Reading a nanobody interface on a helix-turn-helix protein

How does a binder hold a surface that is greasy in the middle and charged around the edge? The target is a helix-turn-helix domain-containing protein from Gammaproteobacteria. At this site, its Ile91 and Val92 form a hydrophobic strand, with Val128, Pro137 and Leu138 on nearby loops. Around them lie charged residues: Lys81, Glu86, Asp88 and Asp119. A good binder must cover the greasy part without leaving the charges badly matched.

The binder is a nanobody, which touches the target mainly through three loops, CDR1, CDR2 and CDR3. Every structure and every effect described here is computed; no one has measured binding for these designs.

Target sequence: MSSRSEQMLGKKGRRMNDSFVMMPHHVLAHDNFKTLSPRATKFLMDLLAQFRGNNNGDLCATLKTMRERGWNSSDQLHKAKNELIEKDVIIVARQGGLNKANLYAVTWFPIDECKGKLDVAPTRTAPVNWKNRSSSPLVGAKGS

Starting nanobody sequence: EVQLVESGGGLVQAGGSLRLSCVASGIDLELLQTAWYRQPPGNERDWVATIGPRFTLYADSVKGRFTVSRDNAKNTLYLQMNSLEPEDTATYYCWDVRNEIWGQGTLVTVSS

This is the structural model for those sequences.
Amino acid sequence: MSSRSEQMLGKKGRRMNDSFVMMPHHVLAHDNFKTLSPRATKFLMDLLAQFRGNNNGDLCATLKTMRERGWNSSDQLHKAKNELIEKDVIIVARQGGLNKANLYAVTWFPIDECKGKLDVAPTRTAPVNWKNRSSSPLVGAKGS
Amino acid sequence: EVQLVESGGGLVQAGGSLRLSCVASGIDLELLQTAWYRQPPGNERDWVATIGPRFTLYADSVKGRFTVSRDNAKNTLYLQMNSLEPEDTATYYCWDVRNEIWGQGTLVTVSS
Repeated sequence: MSSRSEQMLGKKGRRMNDSFVMMPHHVLAHDNFKTLSPRATKFLMDLLAQFRGNNNGDLCATLKTMRERGWNSSDQLHKAKNELIEKDVIIVARQGGLNKANLYAVTWFPIDECKGKLDVAPTRTAPVNWKNRSSSPLVGAKGS
Repeated sequence: EVQLVESGGGLVQAGGSLRLSCVASGIDLELLQTAWYRQPPGNERDWVATIGPRFTLYADSVKGRFTVSRDNAKNTLYLQMNSLEPEDTATYYCWDVRNEIWGQGTLVTVSS
């Protein structure tokens, strides 16, 4: 009797054995996500592999860091990154430059403090409203 | 060739307003993430604001006083600066994430 109860707890352990990253259904169902190329989708998964629940903004995608994940071309990384930026999937949270890499945040979670590394301020809510079905870019001050 | 050209800087009294412009050529701003940075005299560049296709973000020091916006027809990024303080004195730059380029900057001086 007790051994079978322990086997049932093993199923519960399977659900709780590892950390995970949530992908909300309203993100997955949004046109900006559904139209991602396979390349951009792979890139996003490789960024999310670095996510630990409190480091949204401290995700890195240099060729050096991405090589162990099967990336061999800086051009392919740049194309994937730009697609995600154009569709509001990621934000550059720290501008790279001489001897430093860009750092990224995903846009369905708040941006974290990340130990003061970031250019941008942390946010209390996600910077992009993925529940808004419109894919139209923001229009600035009305000019006609 | 992609270029960013800032304008609209000048001397203004504390409490005043200015609107900075960043005109892009060689690229359309509509789907880009672009940002304003500023460099106070003798200091490093600091982030001010970012605008992307569907979001805006602001540094805490400028929230409520500055507004970033984009006019896609004119391919121009704006920074509306209200309630200016002497601490806002800096050279202001726009920056384009995709091409990783800076403009030449426009100087804002806020007198006390």

In the starting model, binder Phe55 covers the target's Ile91 and Val128, binder Arg54 forms a salt bridge with Asp88, and binder Arg98 forms one with Glu86. This design is the first incumbent. Each candidate changes the current incumbent and replaces it only if its predicted binding is better.

What happens when a candidate carries two CDR2 substitutions, G52F and L57I? It is predicted to bind much more weakly, so the incumbent stays. Before the change, binder Gly52 lies only near the target's Asp88 and Leu138, while Leu57 packs against Ile91. Afterwards the model offers no trustworthy placement for either new residue, so there are no new contacts to compare. A bulky ring where glycine had no side chain may be hard to accommodate.

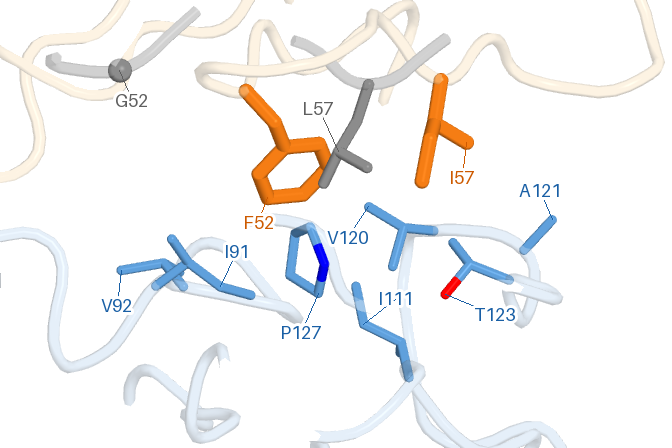
L57I and G52F in close-up, with the old side chains in gray, the new ones in orange and target residues including Ile91, Val92 and Pro127 in blue. These views use one predicted model apiece and draw its polar contacts as dashes; the description keeps to bonds found in a majority of the models.

Can the greasy contacts be rebalanced with F55L in CDR2 and V97F in CDR3? Predicted affinity decreases, and the incumbent stays. Binder Leu55 still touches the target's Ile91 and Val128, and Phe97 still touches Val92. The losses lie elsewhere: binder Glu30 and Pro53 leave Pro137, and Pro53 loses its backbone-to-backbone hydrogen bond with Leu138. Leucine's lack of an aromatic ring may matter at 55, but the pair cannot be separated.

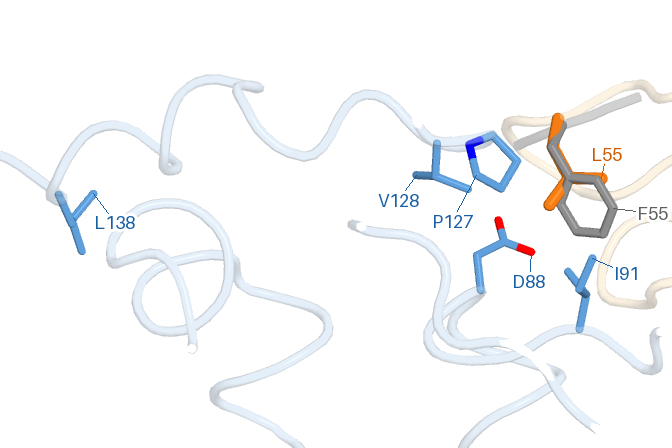
F55L in close-up, with target residues Asp88, Ile91, Pro127, Val128 and Leu138.

How does the helix side of the site respond to L31K in CDR1 together with R98F in CDR3? This candidate is expected to hurt binding, and it is set aside. Binder residue 31 makes only marginal contact before and after. At 98, arginine packs on the target's Asn82 and pairs with Glu86; phenylalanine packs on both but cannot form the salt bridge. A greasy ring beside a negative charge is a plausible mismatch, though L31K may also contribute.

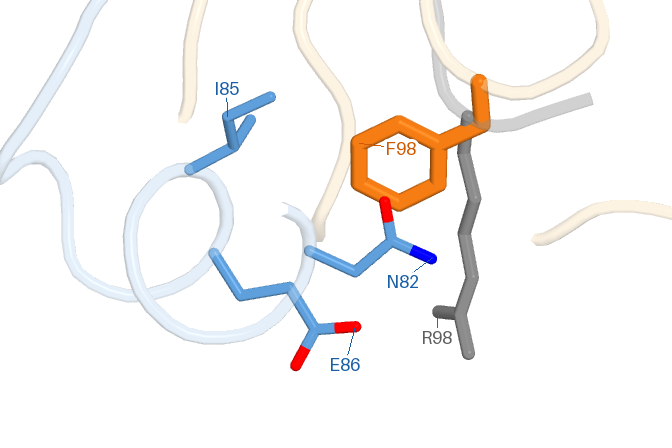
R98F in close-up, with target residues Asn82, Ile85 and Glu86.

What if position 98 becomes polar but uncharged, R98Q, while CDR2 takes T56I? Predicted binding is improved, and this candidate becomes the incumbent. Binder Gln98 gives up the salt bridge with the target's Glu86 but packs on Asn82 and Ile85. Thr56 had no steady partner, whereas Ile56 packs on Leu138. That new hydrophobic contact may help offset the lost charge pair, but the two substitutions are not tested apart.

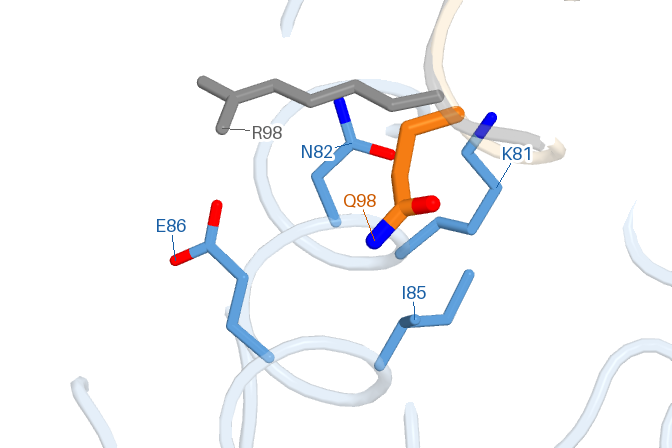
R98Q in close-up, with target residues Lys81, Asn82, Ile85 and Glu86.

Does CDR3 need its large tryptophan at 95, or will the single substitution W95L do? The leucine version is predicted to bind more tightly and becomes the incumbent. Both side chains pack on the target's Gln95, so the direct contact hardly explains the gain. The model also adds a hydrogen bond from the backbone of binder Gln98 to Lys81. Perhaps the smaller side chain lets the loop settle more closely.

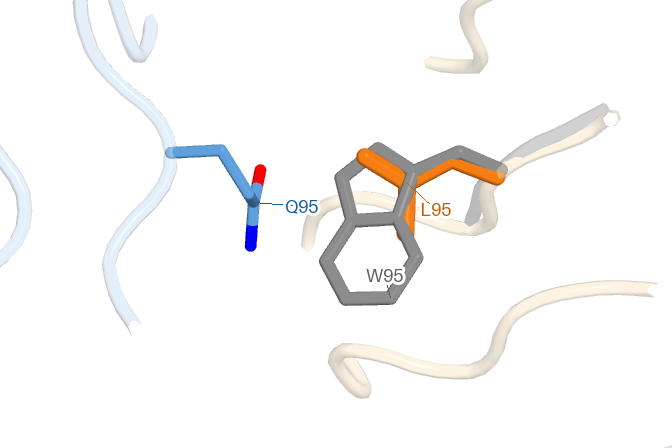
W95L in close-up, with target residue Gln95.

What do two more CDR3 substitutions do, Q98K, which adds a positive charge, and E100D, which shortens an acid? Together they increase predicted affinity, and the incumbent changes again. Binder Lys98 keeps its packing and its backbone hydrogen bond to the target's Lys81, and adds a salt bridge with Glu86. Asp100 hydrogen-bonds to Gln95, which Glu100 only approached. Binder Gln33 also shifts, from the backbone of Val92 to that of Ile85 and to Asp88. The attraction between Lys98 and Glu86 is a likely contributor, but the credit remains shared.

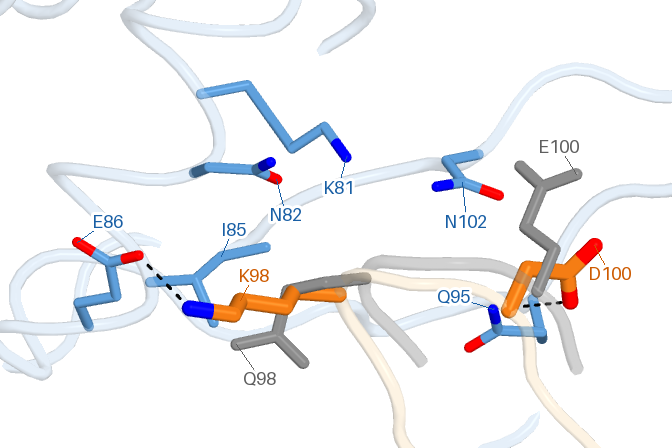
Q98K and E100D in close-up, with target residues Lys81, Asn82, Ile85, Glu86, Gln95 and Asn102.

Does residue 100 need its negative charge? One candidate tries D100T in CDR3 along with Y58M in CDR2. Predicted binding is essentially unchanged, so the incumbent stays. Binder Thr100 keeps the hydrogen bond to the target's Gln95, as might be expected of another polar side chain. Tyr58 sits only at the fringe near Ala121, while Met58 packs on Ser144, with no overall predicted benefit.

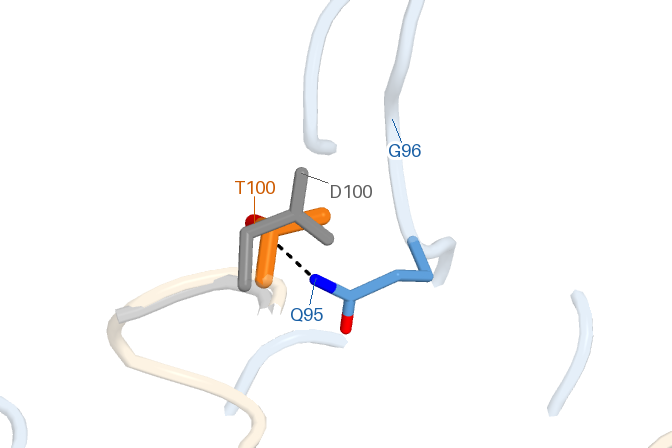
D100T in close-up, with target residues Gln95 and Gly96.

Can flexible or branched greasy side chains serve in CDR2, as in P53I with F55M? The pair is predicted to bind more weakly, and the incumbent stays. Binder Ile53 keeps its contacts with the target's Asp88, Pro137 and Leu138 and even adds a backbone hydrogen bond to Asp88. Met55 keeps Ile91 and Val128, swapping Asp88 for Pro127. Neighboring Arg54, however, loses its salt bridge with Asp88, its hydrogen bond to His30 and its packing on Trp130. Losing that charge pairing probably costs something, whichever substitution causes it.

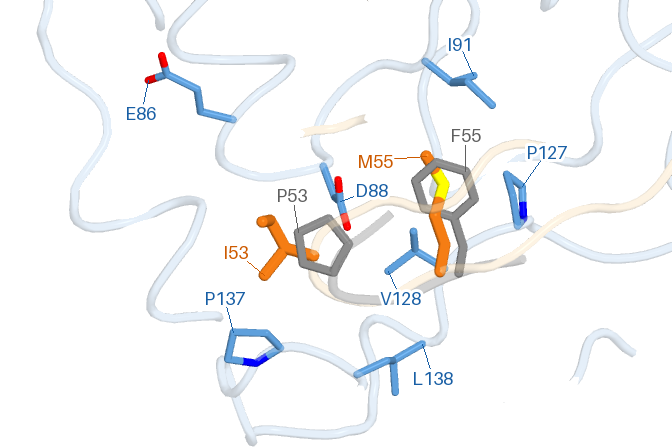
P53I and F55M in close-up, with target residues Glu86, Asp88, Ile91, Pro127, Val128, Pro137 and Leu138.

And if P53I is paired instead with the smaller F55V? Predicted affinity decreases sharply, and the candidate is dropped. Binder Phe55 packs on the target's Asp88, Ile91 and Val128; Val55 reaches only Pro127. Binder Gln33 also loses its hydrogen bonds to Asp88 and the backbone of Ile85, and Arg54 loses its bond to the backbone of Lys87. Valine is probably too small to cover the greasy patch, though P53I is present too.

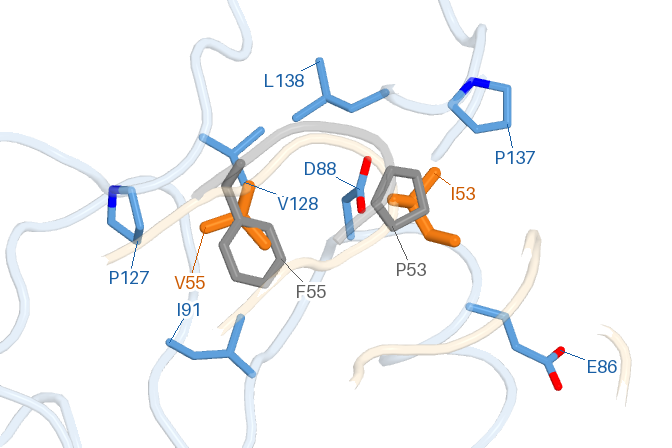
P53I and F55V in close-up, with target residues Glu86, Asp88, Ile91, Pro127, Val128, Pro137 and Leu138.

What does reversing the charge at CDR3 position 100 do, with D100R alone? The substitution is expected to hurt, and the incumbent stays. Binder Asp100 hydrogen-bonds to the target's Gln95; Arg100 instead packs on Gly96 and hydrogen-bonds to Asn102. The backbone hydrogen bond from binder Val97 to Gln95 is lost as well. The much larger arginine may simply be unable to keep the compact arrangement around Gln95.

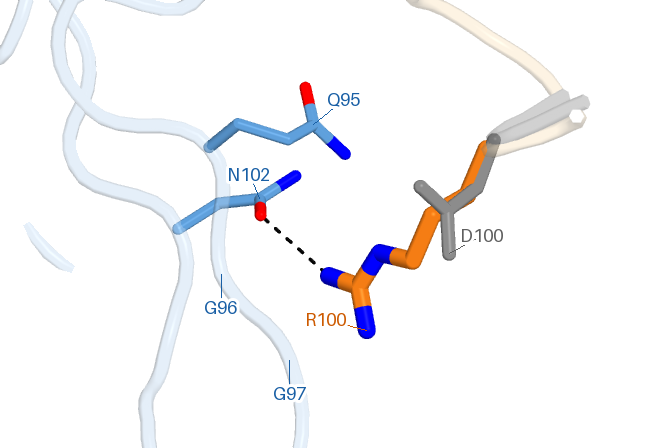
D100R in close-up, with target residues Gln95, Gly96, Gly97 and Asn102.

Is the CDR2 tyrosine at 58 worth keeping, or does Y58L alone do as well? Predicted binding stays about the same, and the incumbent is kept. Binder Tyr58 only grazes the target's Ala121, while Leu58 packs on Ser144. Nearby, binder Thr67 packs on Gly143, and Val68 forms a backbone-to-backbone hydrogen bond with it. The contacts do not explain why these additions bring no predicted gain.

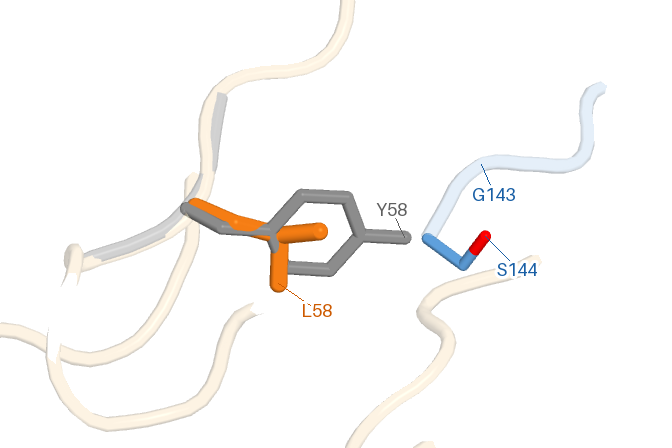
Y58L in close-up, with target residues Gly143 and Ser144.

How sensitive are two lightly engaged positions, changed together as L31P in CDR1 and N99D in CDR3? No clear change in predicted affinity follows, and the incumbent remains. Binder residue 31 moves from the fringe of the target's Pro137 to the fringe of Glu86, while residue 99 stays at the margin of Asn82. With so little contact at stake, a small effect is reasonable.

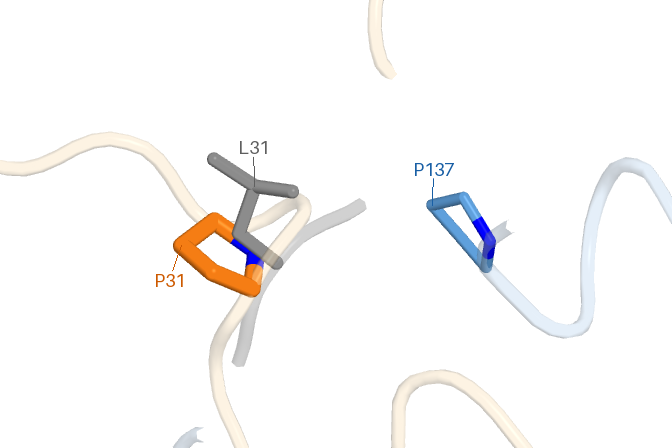
L31P in close-up, with target residue Pro137.

Does the interface accept F55I in CDR2 and L95H in CDR3? The pair is predicted to bind far more weakly, and the incumbent stays. Binder Phe55 had covered the target's Asp88, Ile91 and Val128, and Leu95 had packed on Gln95. The model cannot place either replacement reliably, so the new contacts explain nothing. Both substitutions remove a side chain suited to greasy packing, which may be part of the problem.

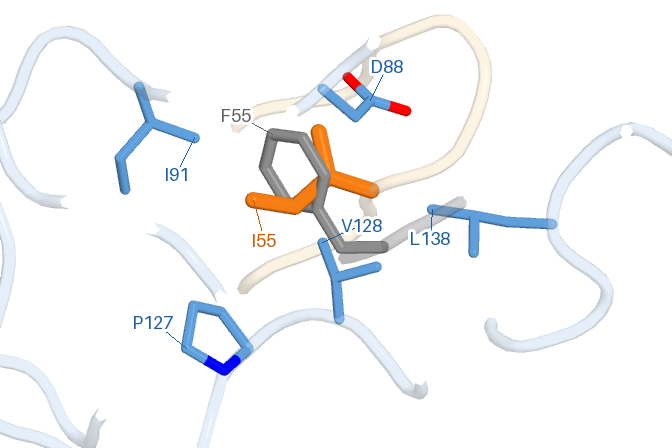
F55I in close-up, with target residues Asp88, Ile91, Pro127, Val128 and Leu138.

What if CDR3 position 95 alone becomes small and polar, L95S? Predicted binding is greatly reduced, and the incumbent stays. Binder Leu95 packs on the target's Gln95; for Ser95 there is no dependable modelled position to compare. Because this is a single substitution, the predicted loss belongs to it, and the missing hydrophobic bulk is a reasonable suspect.

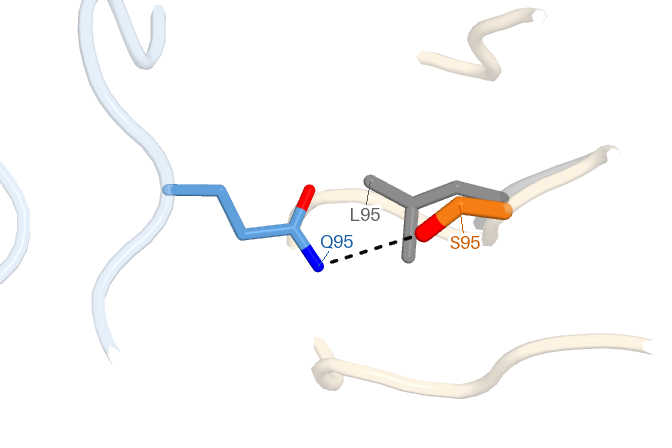
L95S in close-up, with target residue Gln95.

How does the site take F55S in CDR2 with V97P in CDR3? A large drop in affinity is predicted, and the candidate is rejected. Binder Ser55 touches only the target's Pro127, giving up Asp88, Ile91 and Val128. Pro97 still packs on Val92 but loses the backbone hydrogen bond to Gln95. Serine is small and polar, a poor match for a greasy patch, but V97P may share the blame.

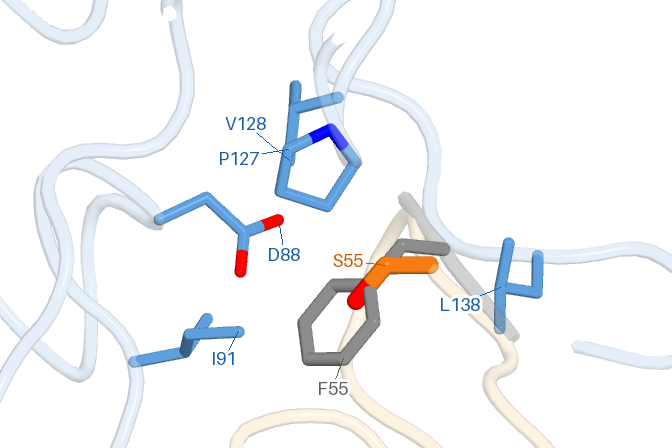
F55S in close-up, with target residues Asp88, Ile91, Pro127, Val128 and Leu138.

Finally, can CDR2 take an acid in P53E while CDR3 takes D100N? This candidate is predicted to bind more weakly, so the incumbent stands. Binder Asn100 keeps the hydrogen bond to the target's Gln95. Glu53 gains a backbone hydrogen bond to Asp88 but loses Pro137 and the backbone pairing with Leu138. Its negative charge also sits close to that of Asp88, and this repulsion is a likely cost.

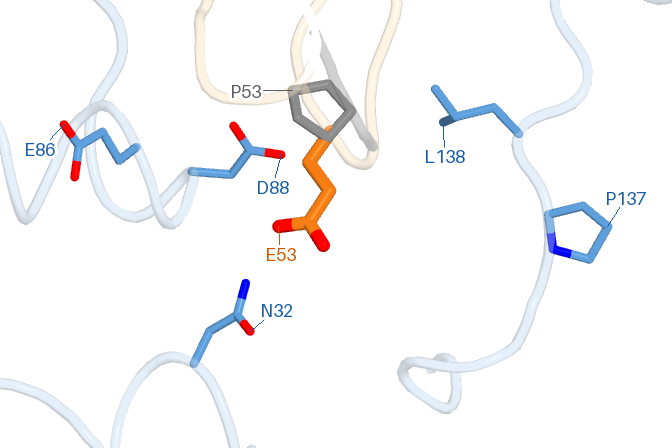
P53E in close-up, with target residues Asn32, Glu86, Asp88, Pro137 and Leu138.

The best design overall is therefore the incumbent set by Q98K and E100D. It differs from the start by T56I, W95L, R98K and E100D, and is predicted to bind far more tightly.

Final nanobody sequence: EVQLVESGGGLVQAGGSLRLSCVASGIDLELLQTAWYRQPPGNERDWVATIGPRFILYADSVKGRFTVSRDNAKNTLYLQMNSLEPEDTATYYCLDVKNDIWGQGTLVTVSS

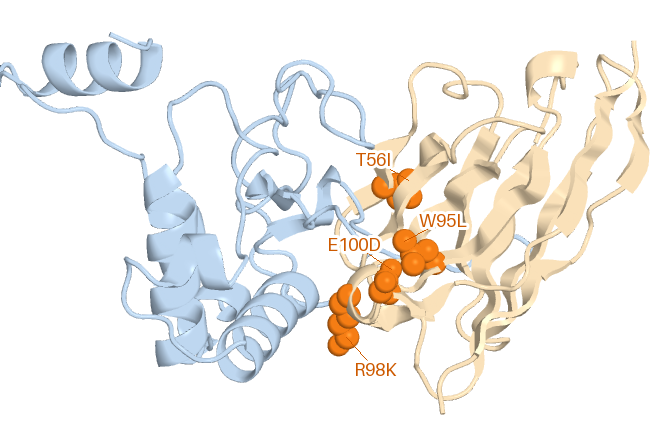
The whole final complex, with the target in pale blue, the binder in pale orange and the side chains that differ from the start as orange spheres.

What, then, does this target want from a binder? At 55, the predictions favor phenylalanine over the target's Ile91 and Val128: leucine, methionine, valine, isoleucine and serine all accompany losses, though always beside a second substitution. At 95, they favor a medium-sized greasy side chain. Leucine is predicted to beat tryptophan, and serine alone fails badly.

Near the target's Glu86, position 98 seems to suit a polar or positive side chain; lysine is in the best design, and phenylalanine appears only in a weaker pair. At 100, a compact polar residue that can hydrogen-bond to Gln95 is favored, and arginine is best avoided. In CDR2, proline at 53 looks worth keeping, and an acid near Asp88 looks risky, though no change there is tested alone. Arg54, itself never substituted, supplies the positive charge that pairs with Asp88. Ile56 on Leu138 is promising but unproven by itself. Position 58 appears tolerant, so the predictions give little reason to spend effort there.